The target is the soluble, cytoplasmic ECH-like hydrogenase FeS protein CooX-like.

Target sequence: MNAYKGKITFNKELCVLCQTCAFVCPAGAINISCVEPHKSYDFIIWHNTCTVCGNCTYFCPTGAIALSNTLAEATPQNEKYTSITANMVEYGECQKCHEPMINVPQTMLQKGFKNVSEELVSLFNLCPKCRRDHTFAKRVL

Starting minibinder sequence: QYLILPHVDFEKEDYEIMLILKEDQIPEYFKFSSMREKLDFMRELKEAEHSYRRMRRVVRKYLRISLRNQ

Here is the predicted structure of the unmutated complex.
Amino acid sequence: MNAYKGKITFNKELCVLCQTCAFVCPAGAINISCVEPHKSYDFIIWHNTCTVCGNCTYFCPTGAIALSNTLAEATPQNEKYTSITANMVEYGECQKCHEPMINVPQTMLQKGFKNVSEELVSLFNLCPKCRRDHTFAKRVL
Amino acid sequence: QYLILPHVDFEKEDYEIMLILKEDQIPEYFKFSSMREKLDFMRELKEAEHSYRRMRRVVRKYLRISLRNQ
Repeated sequence: MNAYKGKITFNKELCVLCQTCAFVCPAGAINISCVEPHKSYDFIIWHNTCTVCGNCTYFCPTGAIALSNTLAEATPQNEKYTSITANMVEYGECQKCHEPMINVPQTMLQKGFKNVSEELVSLFNLCPKCRRDHTFAKRVL
Repeated sequence: QYLILPHVDFEKEDYEIMLILKEDQIPEYFKFSSMREKLDFMRELKEAEHSYRRMRRVVRKYLRISLRNQ
């Protein structure tokens, strides 16, 4: 019987900075803080605080946070230094107006959007305002 | 199933979602007054994810709520 102990992992290539994970974490193990407004944010997981409840993985819209079956003893001599996951997540820019916006990584777009038209996928490269403008310019009521 | 992009403006505490139900191929836009409302929507939608009819019911409910927040 494999004794499997989950810990959460973070893939910054899939993160859209929605903050849902930090909000639903009962232990407060996830911190998202501004490094430079409209340019970059720090994403920090305090594994010593994390209870592996799974709330964050359940609600993550992209799978950027996931449950791993990796045992914690993989790095015993530096275990105290591996108790933290820290990554910087950078903004992109809107393809239409060039204002700063959350970047939807191309890897996520390619993997998740096979059965959706290219026009709809392109909305993910626009800021919220330009998305709405594009959608409603096409929809004549 | 569906595609969802939750949006947060850290400085304005904006709580928005763009949602595309794959069966519809139409983007729907939601604005919430709080992160809790947004989370309630996300939870209900995920619980309904295997039934288009149930997902449409959730969408209709929260479109009404979103209009009140505009």

Every structure and every effect on binding described here comes from computation rather than experiment.

The first mutant, I20->V + P27->A, performs about like the starting design in silico. Binder I20, on the second strand, rests against target L120 and F124, whereas valine only grazes L120. Alanine at loop position 27 keeps the backbone hydrogen bond to target R139 but gives up proline's packing against L120, L123 and T135. These contacts seem dispensable, and the starting design remains the parent sequence.

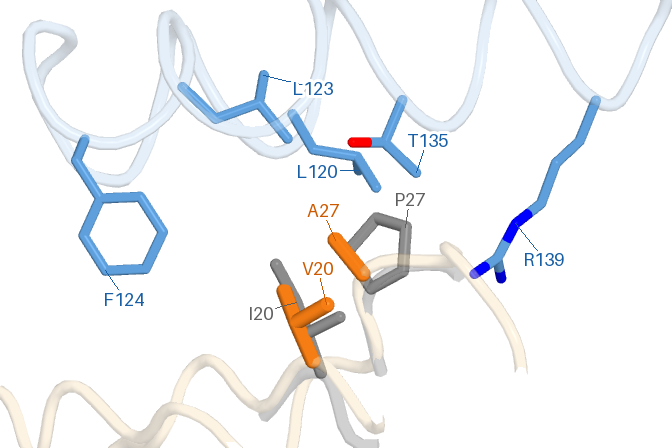
I20->V and P27->A, with old side chains in gray, new ones in orange, and target L120, L123, F124, T135 and R139 in blue. Dashes in these pictures mark polar contacts in a single prediction; the text counts only contacts that most of the models share.

E11->D + Y29->F is computed to be neutral and is not kept. The shorter acid in the binder loop still hydrogen-bonds to target H38, though it stops packing there. On the third strand, removing the Y29 hydroxyl costs hydrogen bonds to target T135 and the R131 backbone, while the ring keeps its neighbors and adds F136. The extra nonpolar contact may offset the polar loss.

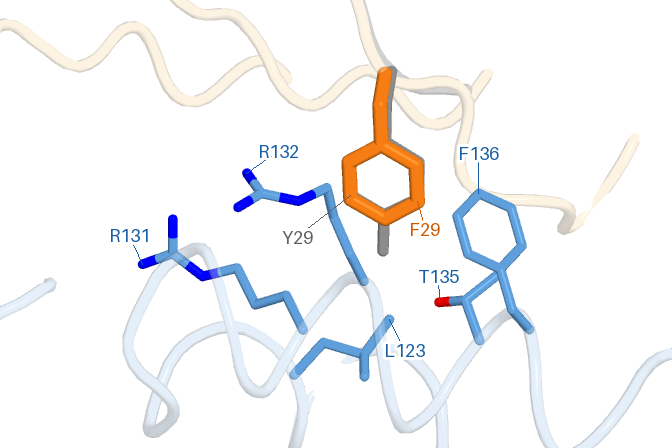
Y29->F beside target R131, R132, T135 and F136.

With L3->V + E23->P, the binder outperforms the parent sequence in silico. On its first strand, L3 contacts only target F113, but valine sits among M108, L109, F113 and F124. In the binder loop, proline lies against target F113, where glutamate has no stable partner. Binder L5 also gains target M108, while Q25 and P27 lose some packing. Fuller coverage of this hydrophobic patch probably explains the gain, although the credit cannot be divided. Both substitutions enter the parent sequence.

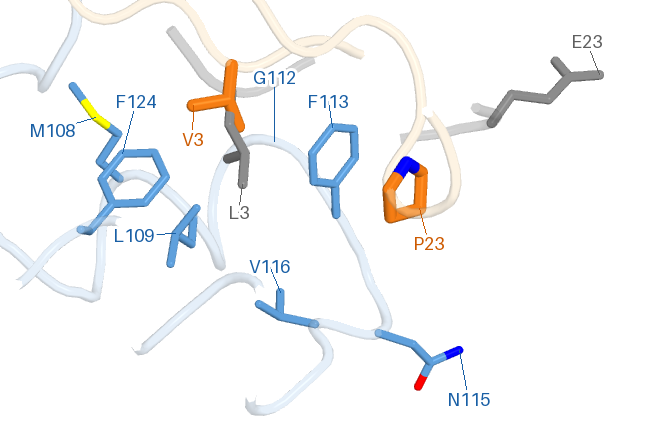
L3->V and E23->P with target M108, L109, F113 and F124.

D14->K + L39->V is expected to be a stronger binder and becomes the new parent sequence. Position 14, on the second strand, makes no lasting target contact with either charge. On the first helix, valine touches the same target residues as leucine: F23, V24 and F59. Elsewhere, binder M42 gains target F59 and binder V8 loses target C18. These small shifts do not clearly explain the improvement.

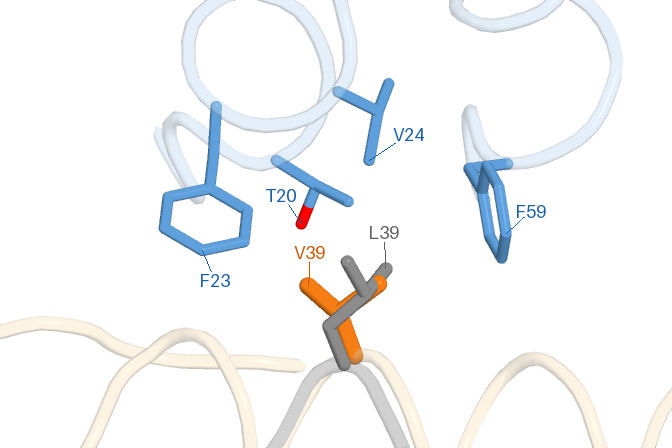
L39->V facing target T20, F23, V24 and F59.

Next, L21->Y + K46->Y matches the parent sequence in silico and is set aside. Helix residue 46 keeps its contact with target Y58 and, as tyrosine, adds packing and a hydrogen bond to the backbone of F59. Meanwhile, binder position 21 loses its faint contact with target F113, and binder P23 also leaves that ring. Despite a few new contacts elsewhere, gains and losses may simply cancel.

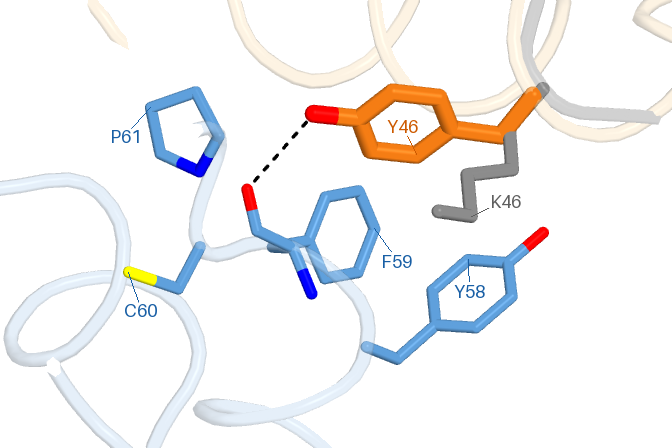
K46->Y near target Y58, F59, C60 and P61.

P23->S + K46->V is computed to be strongly unfavorable, so the parent sequence stands. Valine still reaches target Y58, but serine has no steady contact to replace proline's with target F113, and binder L5 loses target M108. Proline offers both a nonpolar ring and a restrained backbone, which makes the loop the likelier source of trouble. A β-branched valine in the helix could also contribute.

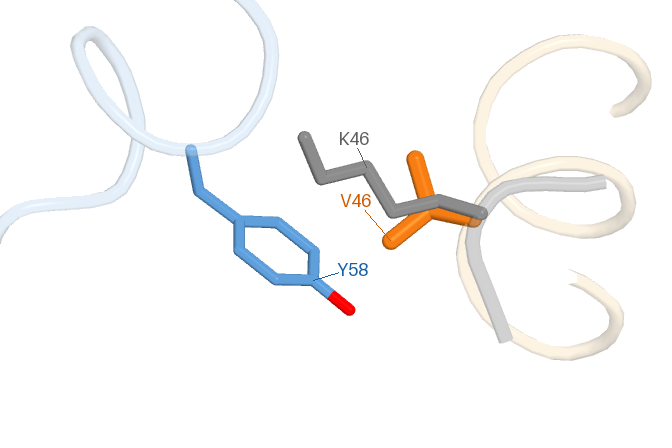
K46->V next to target Y58.

The mutant R36->I + V39->A underperforms by a wide margin in silico and is dropped. Isoleucine packs against target F23, which arginine only brushes. One helical turn along, however, alanine retains target F23 and loses V24 and F59. A lone methyl group is probably too small for this hydrophobic surface, though the two substitutions are not tested separately.

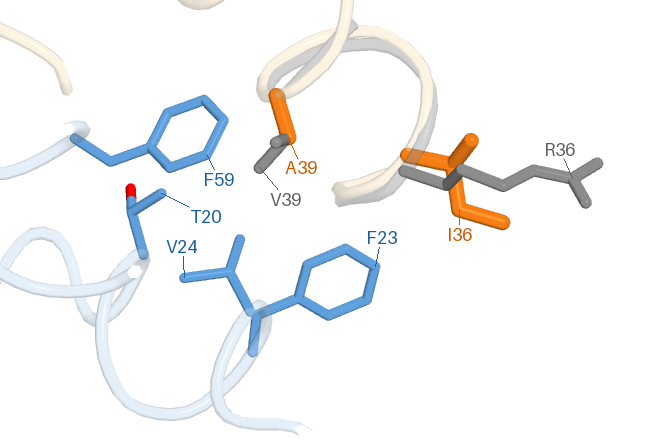
R36->I and V39->A with target T20, F23, V24 and F59.

P6->V + P23->E is expected to be a weaker binder and is not adopted. On the first strand, valine keeps target C18 but loses P61. Restoring glutamate at 23 removes the contact with target F113. Binder V3 also lets go of target M108 and L109, and binder L5 of M108. One or both prolines may help seat the strand against the target.

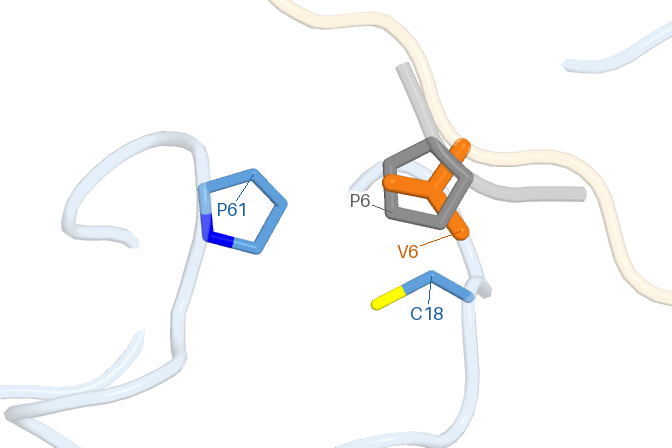
P6->V beside target C18 and P61.

On its own, K38->R is computed to be favorable. Lysine at this helix position only skims target C18 and T20, whereas arginine hydrogen-bonds to the C18 backbone and to T20. Binder V8 and M35 also pick up packing against those two residues, respectively. The guanidinium group, with its longer reach and several donors, plausibly bridges two acceptors better than a single amine can. R38 joins the parent sequence.

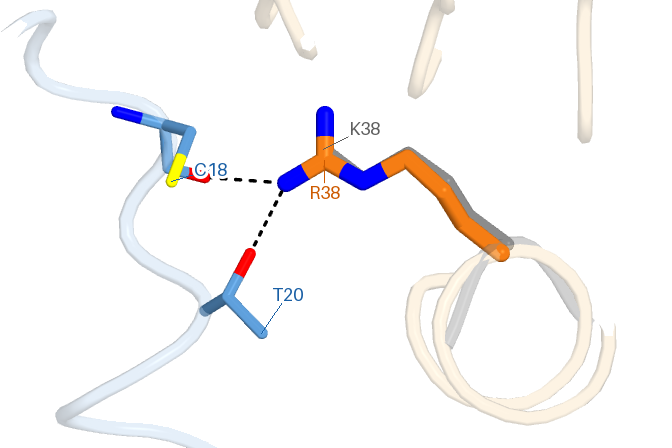
K38->R with target C18 and T20.

E37->M + V39->L makes little difference in silico, and the parent sequence is retained. Helix position 37 has no steady target contact before or after. Leucine at 39 covers target F23, V24 and F59 just as valine does, although binder M42 loses target T20 and F59. Either branched side chain seems acceptable here, which cautions against crediting valine alone for the earlier gain from D14->K + L39->V.

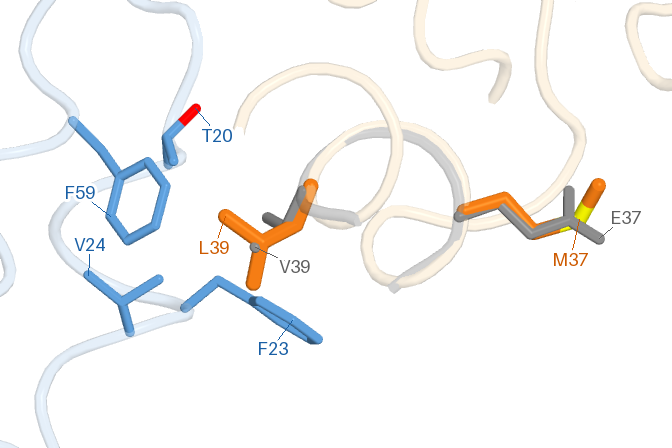
E37->M and V39->L with target T20, F23, V24 and F59.

At the binder's N terminus, Q1->M is computed to be neutral and is left out. Glutamine lightly touches target G112 and F113, and methionine adds only an equally faint contact with K111. The chain end appears too peripheral to profit from a greasier side chain.

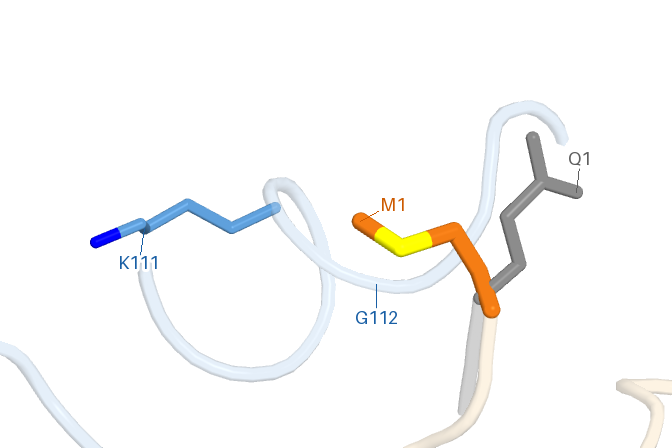
Q1->M near target K111 and G112.

Q1->Y + L5->F is expected to be a much weaker binder and is discarded. Position 1 stays marginal as tyrosine. Binder L5 nestles among target V16, V104, M108 and F124, but phenylalanine keeps only M108. Binder V3 also loses target M108 and L109, and binder M18 loses target L123. Given the tolerance of position 1 for methionine, the likely cause is a rigid ring that fits leucine's pocket poorly and disturbs the surrounding packing.

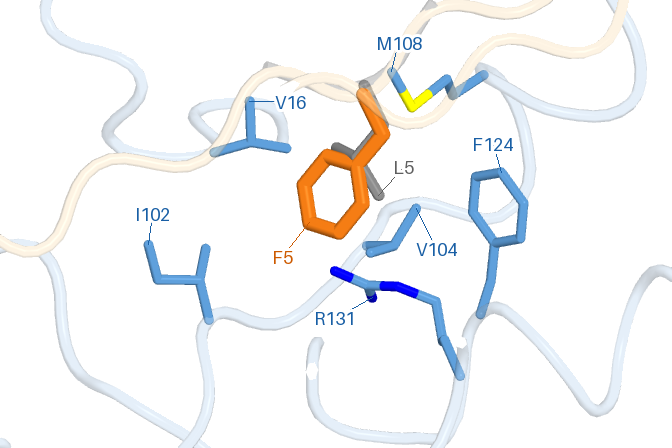
L5->F among target V16, I102, V104, M108, F124 and R131.

In the first helix, M35->V + R36->L underperforms in silico and is not kept. Methionine stretches across target Q19, T20 and F23, while valine reaches only F23. Position 36 lies against target F23 as either arginine or leucine. The contacts therefore point to lost reach at 35, without isolating it.

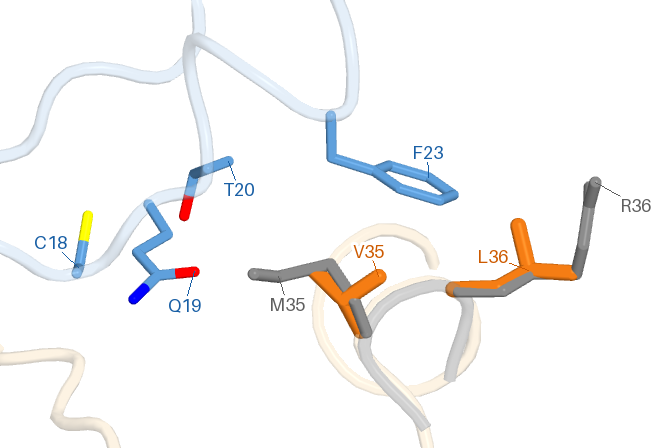
M35->V and R36->L with target C18, Q19, T20 and F23.

The double reversion V3->L + R38->K is computed to be unfavorable, leaving the parent sequence in place. Lysine here keeps the hydrogen bond to the target C18 backbone but loses the one to T20, consistent with arginine's value lying in making both. Leucine retains all of valine's partners and adds target G112, so any cost at position 3 is not a matter of missing contacts.

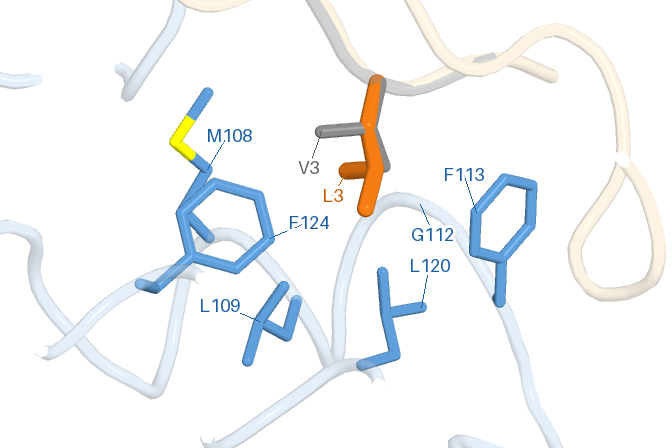
V3->L among target M108, L109, G112, F113, L120 and F124.

V3->L + L21->V underperforms the parent sequence in silico and is rejected. Binder position 3 still meets target M108, L109, F113 and F124, and loop position 21 still just grazes F113, so the contacts do not explain the decline. Both mutants that restore L3 fare worse, hinting that β-branched valine suits this strand better, but each carries a second substitution.

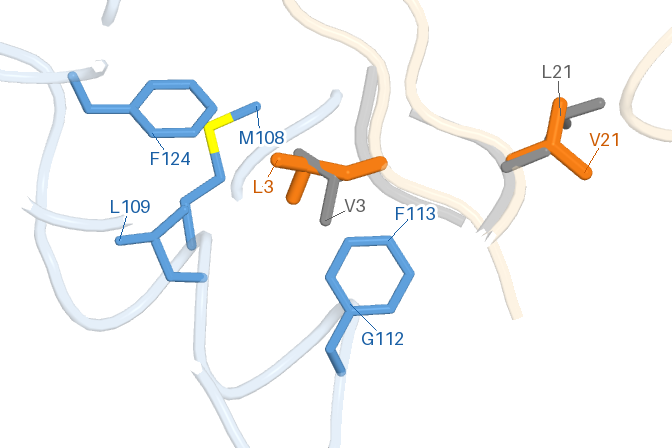
V3->L and L21->V with target M108, L109, G112, F113 and F124.

Y2->L + F10->M is expected to bind about as well as the parent sequence and is not carried forward. Binder position 2 remains at the fringe of target G112 and F113. In the loop after the first strand, methionine keeps phenylalanine's contact with target Y41 and loses Q19. An aromatic ring does not seem essential at either position.

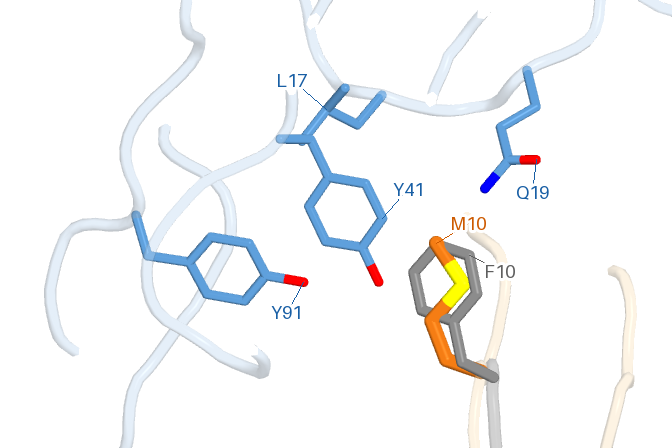
F10->M near target L17, Q19, Y41 and Y91.

For E16->Q, the computed effect is negligible, and glutamate stays. This second-strand residue forms a salt bridge with target R132, which neutral glutamine gives up without finding another partner. The ion pair may contribute little, as often happens when charged groups can interact with water instead.

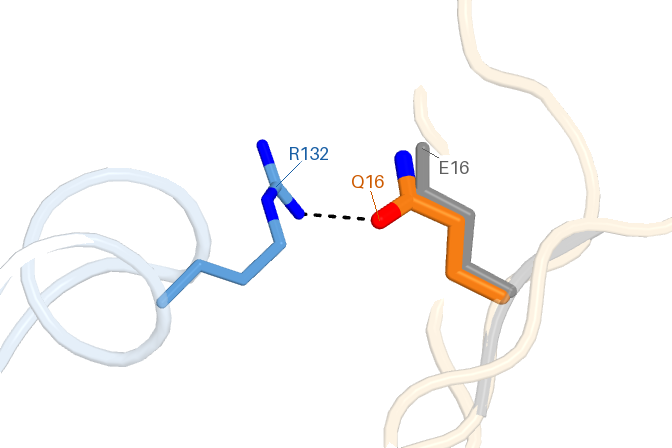
E16->Q beside target R132.

F10->Y comes out level with the parent sequence in silico and is not adopted. The ring stays against target Y41, and packing against target Q19 gives way to a hydrogen bond. Elsewhere, binder V8 loses target C18, and binder K31 approaches the like-charged target R132. Any benefit from the new bond seems small or offset.

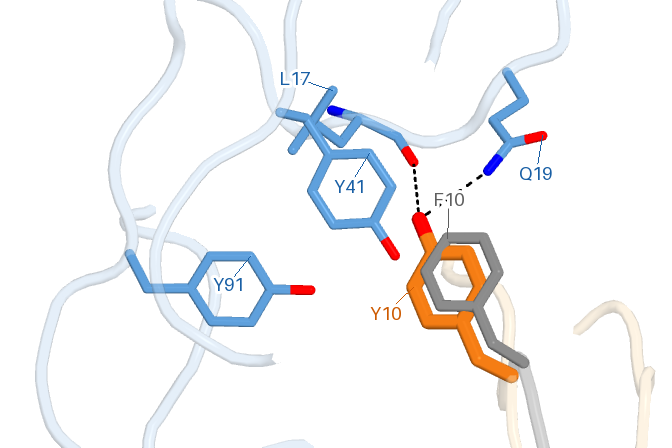
F10->Y near target L17, Q19, Y41 and Y91.

The best design overall carries L3->V + D14->K + E23->P + K38->R + L39->V. It is expected to be a much stronger binder than the starting design, and its interface is predicted with confidence.

Final sequence: QYVILPHVDFEKEKYEIMLILKPDQIPEYFKFSSMRERVDFMRELKEAEHSYRRMRRVVRKYLRISLRNQ

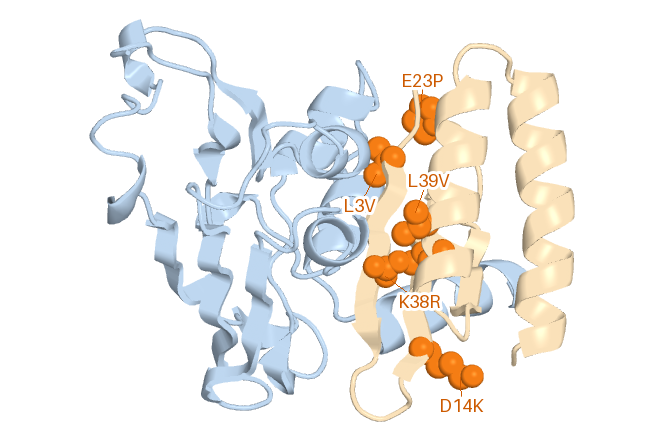
The whole final complex, with the target in pale blue, the binder in pale orange and side chains that differ from the start as orange spheres.

The predictions favor a binder that covers two hydrophobic areas of this target with well-sized side chains. At the first, around target M108, L109, F113 and F124, they favor valine at binder position 3 and leucine at 5, with proline at 23 against target F113. Binder M18 and I20 complete this packing, and binder P6 extends the strand's contact to target C18 and P61. At the second, formed by target F23, V24 and F59, they favor a long methionine at binder position 35 and valine or leucine at 39. Beside it, arginine at 38 hydrogen-bonds to target T20 and the C18 backbone. That is the only gain traced to a single substitution, and the other preferences are inferred from paired changes.

With the same caveat, the predictions argue against phenylalanine at binder position 5, shrinking 35 to valine or 39 to alanine, returning to leucine at 3, and replacing the prolines, particularly P23. They leave more freedom at binder positions 1, 2, 10, 11, 16, 20, 27 and 29, where modest substitutions, even ones that remove a salt bridge or hydrogen bonds, leave predicted binding about the same.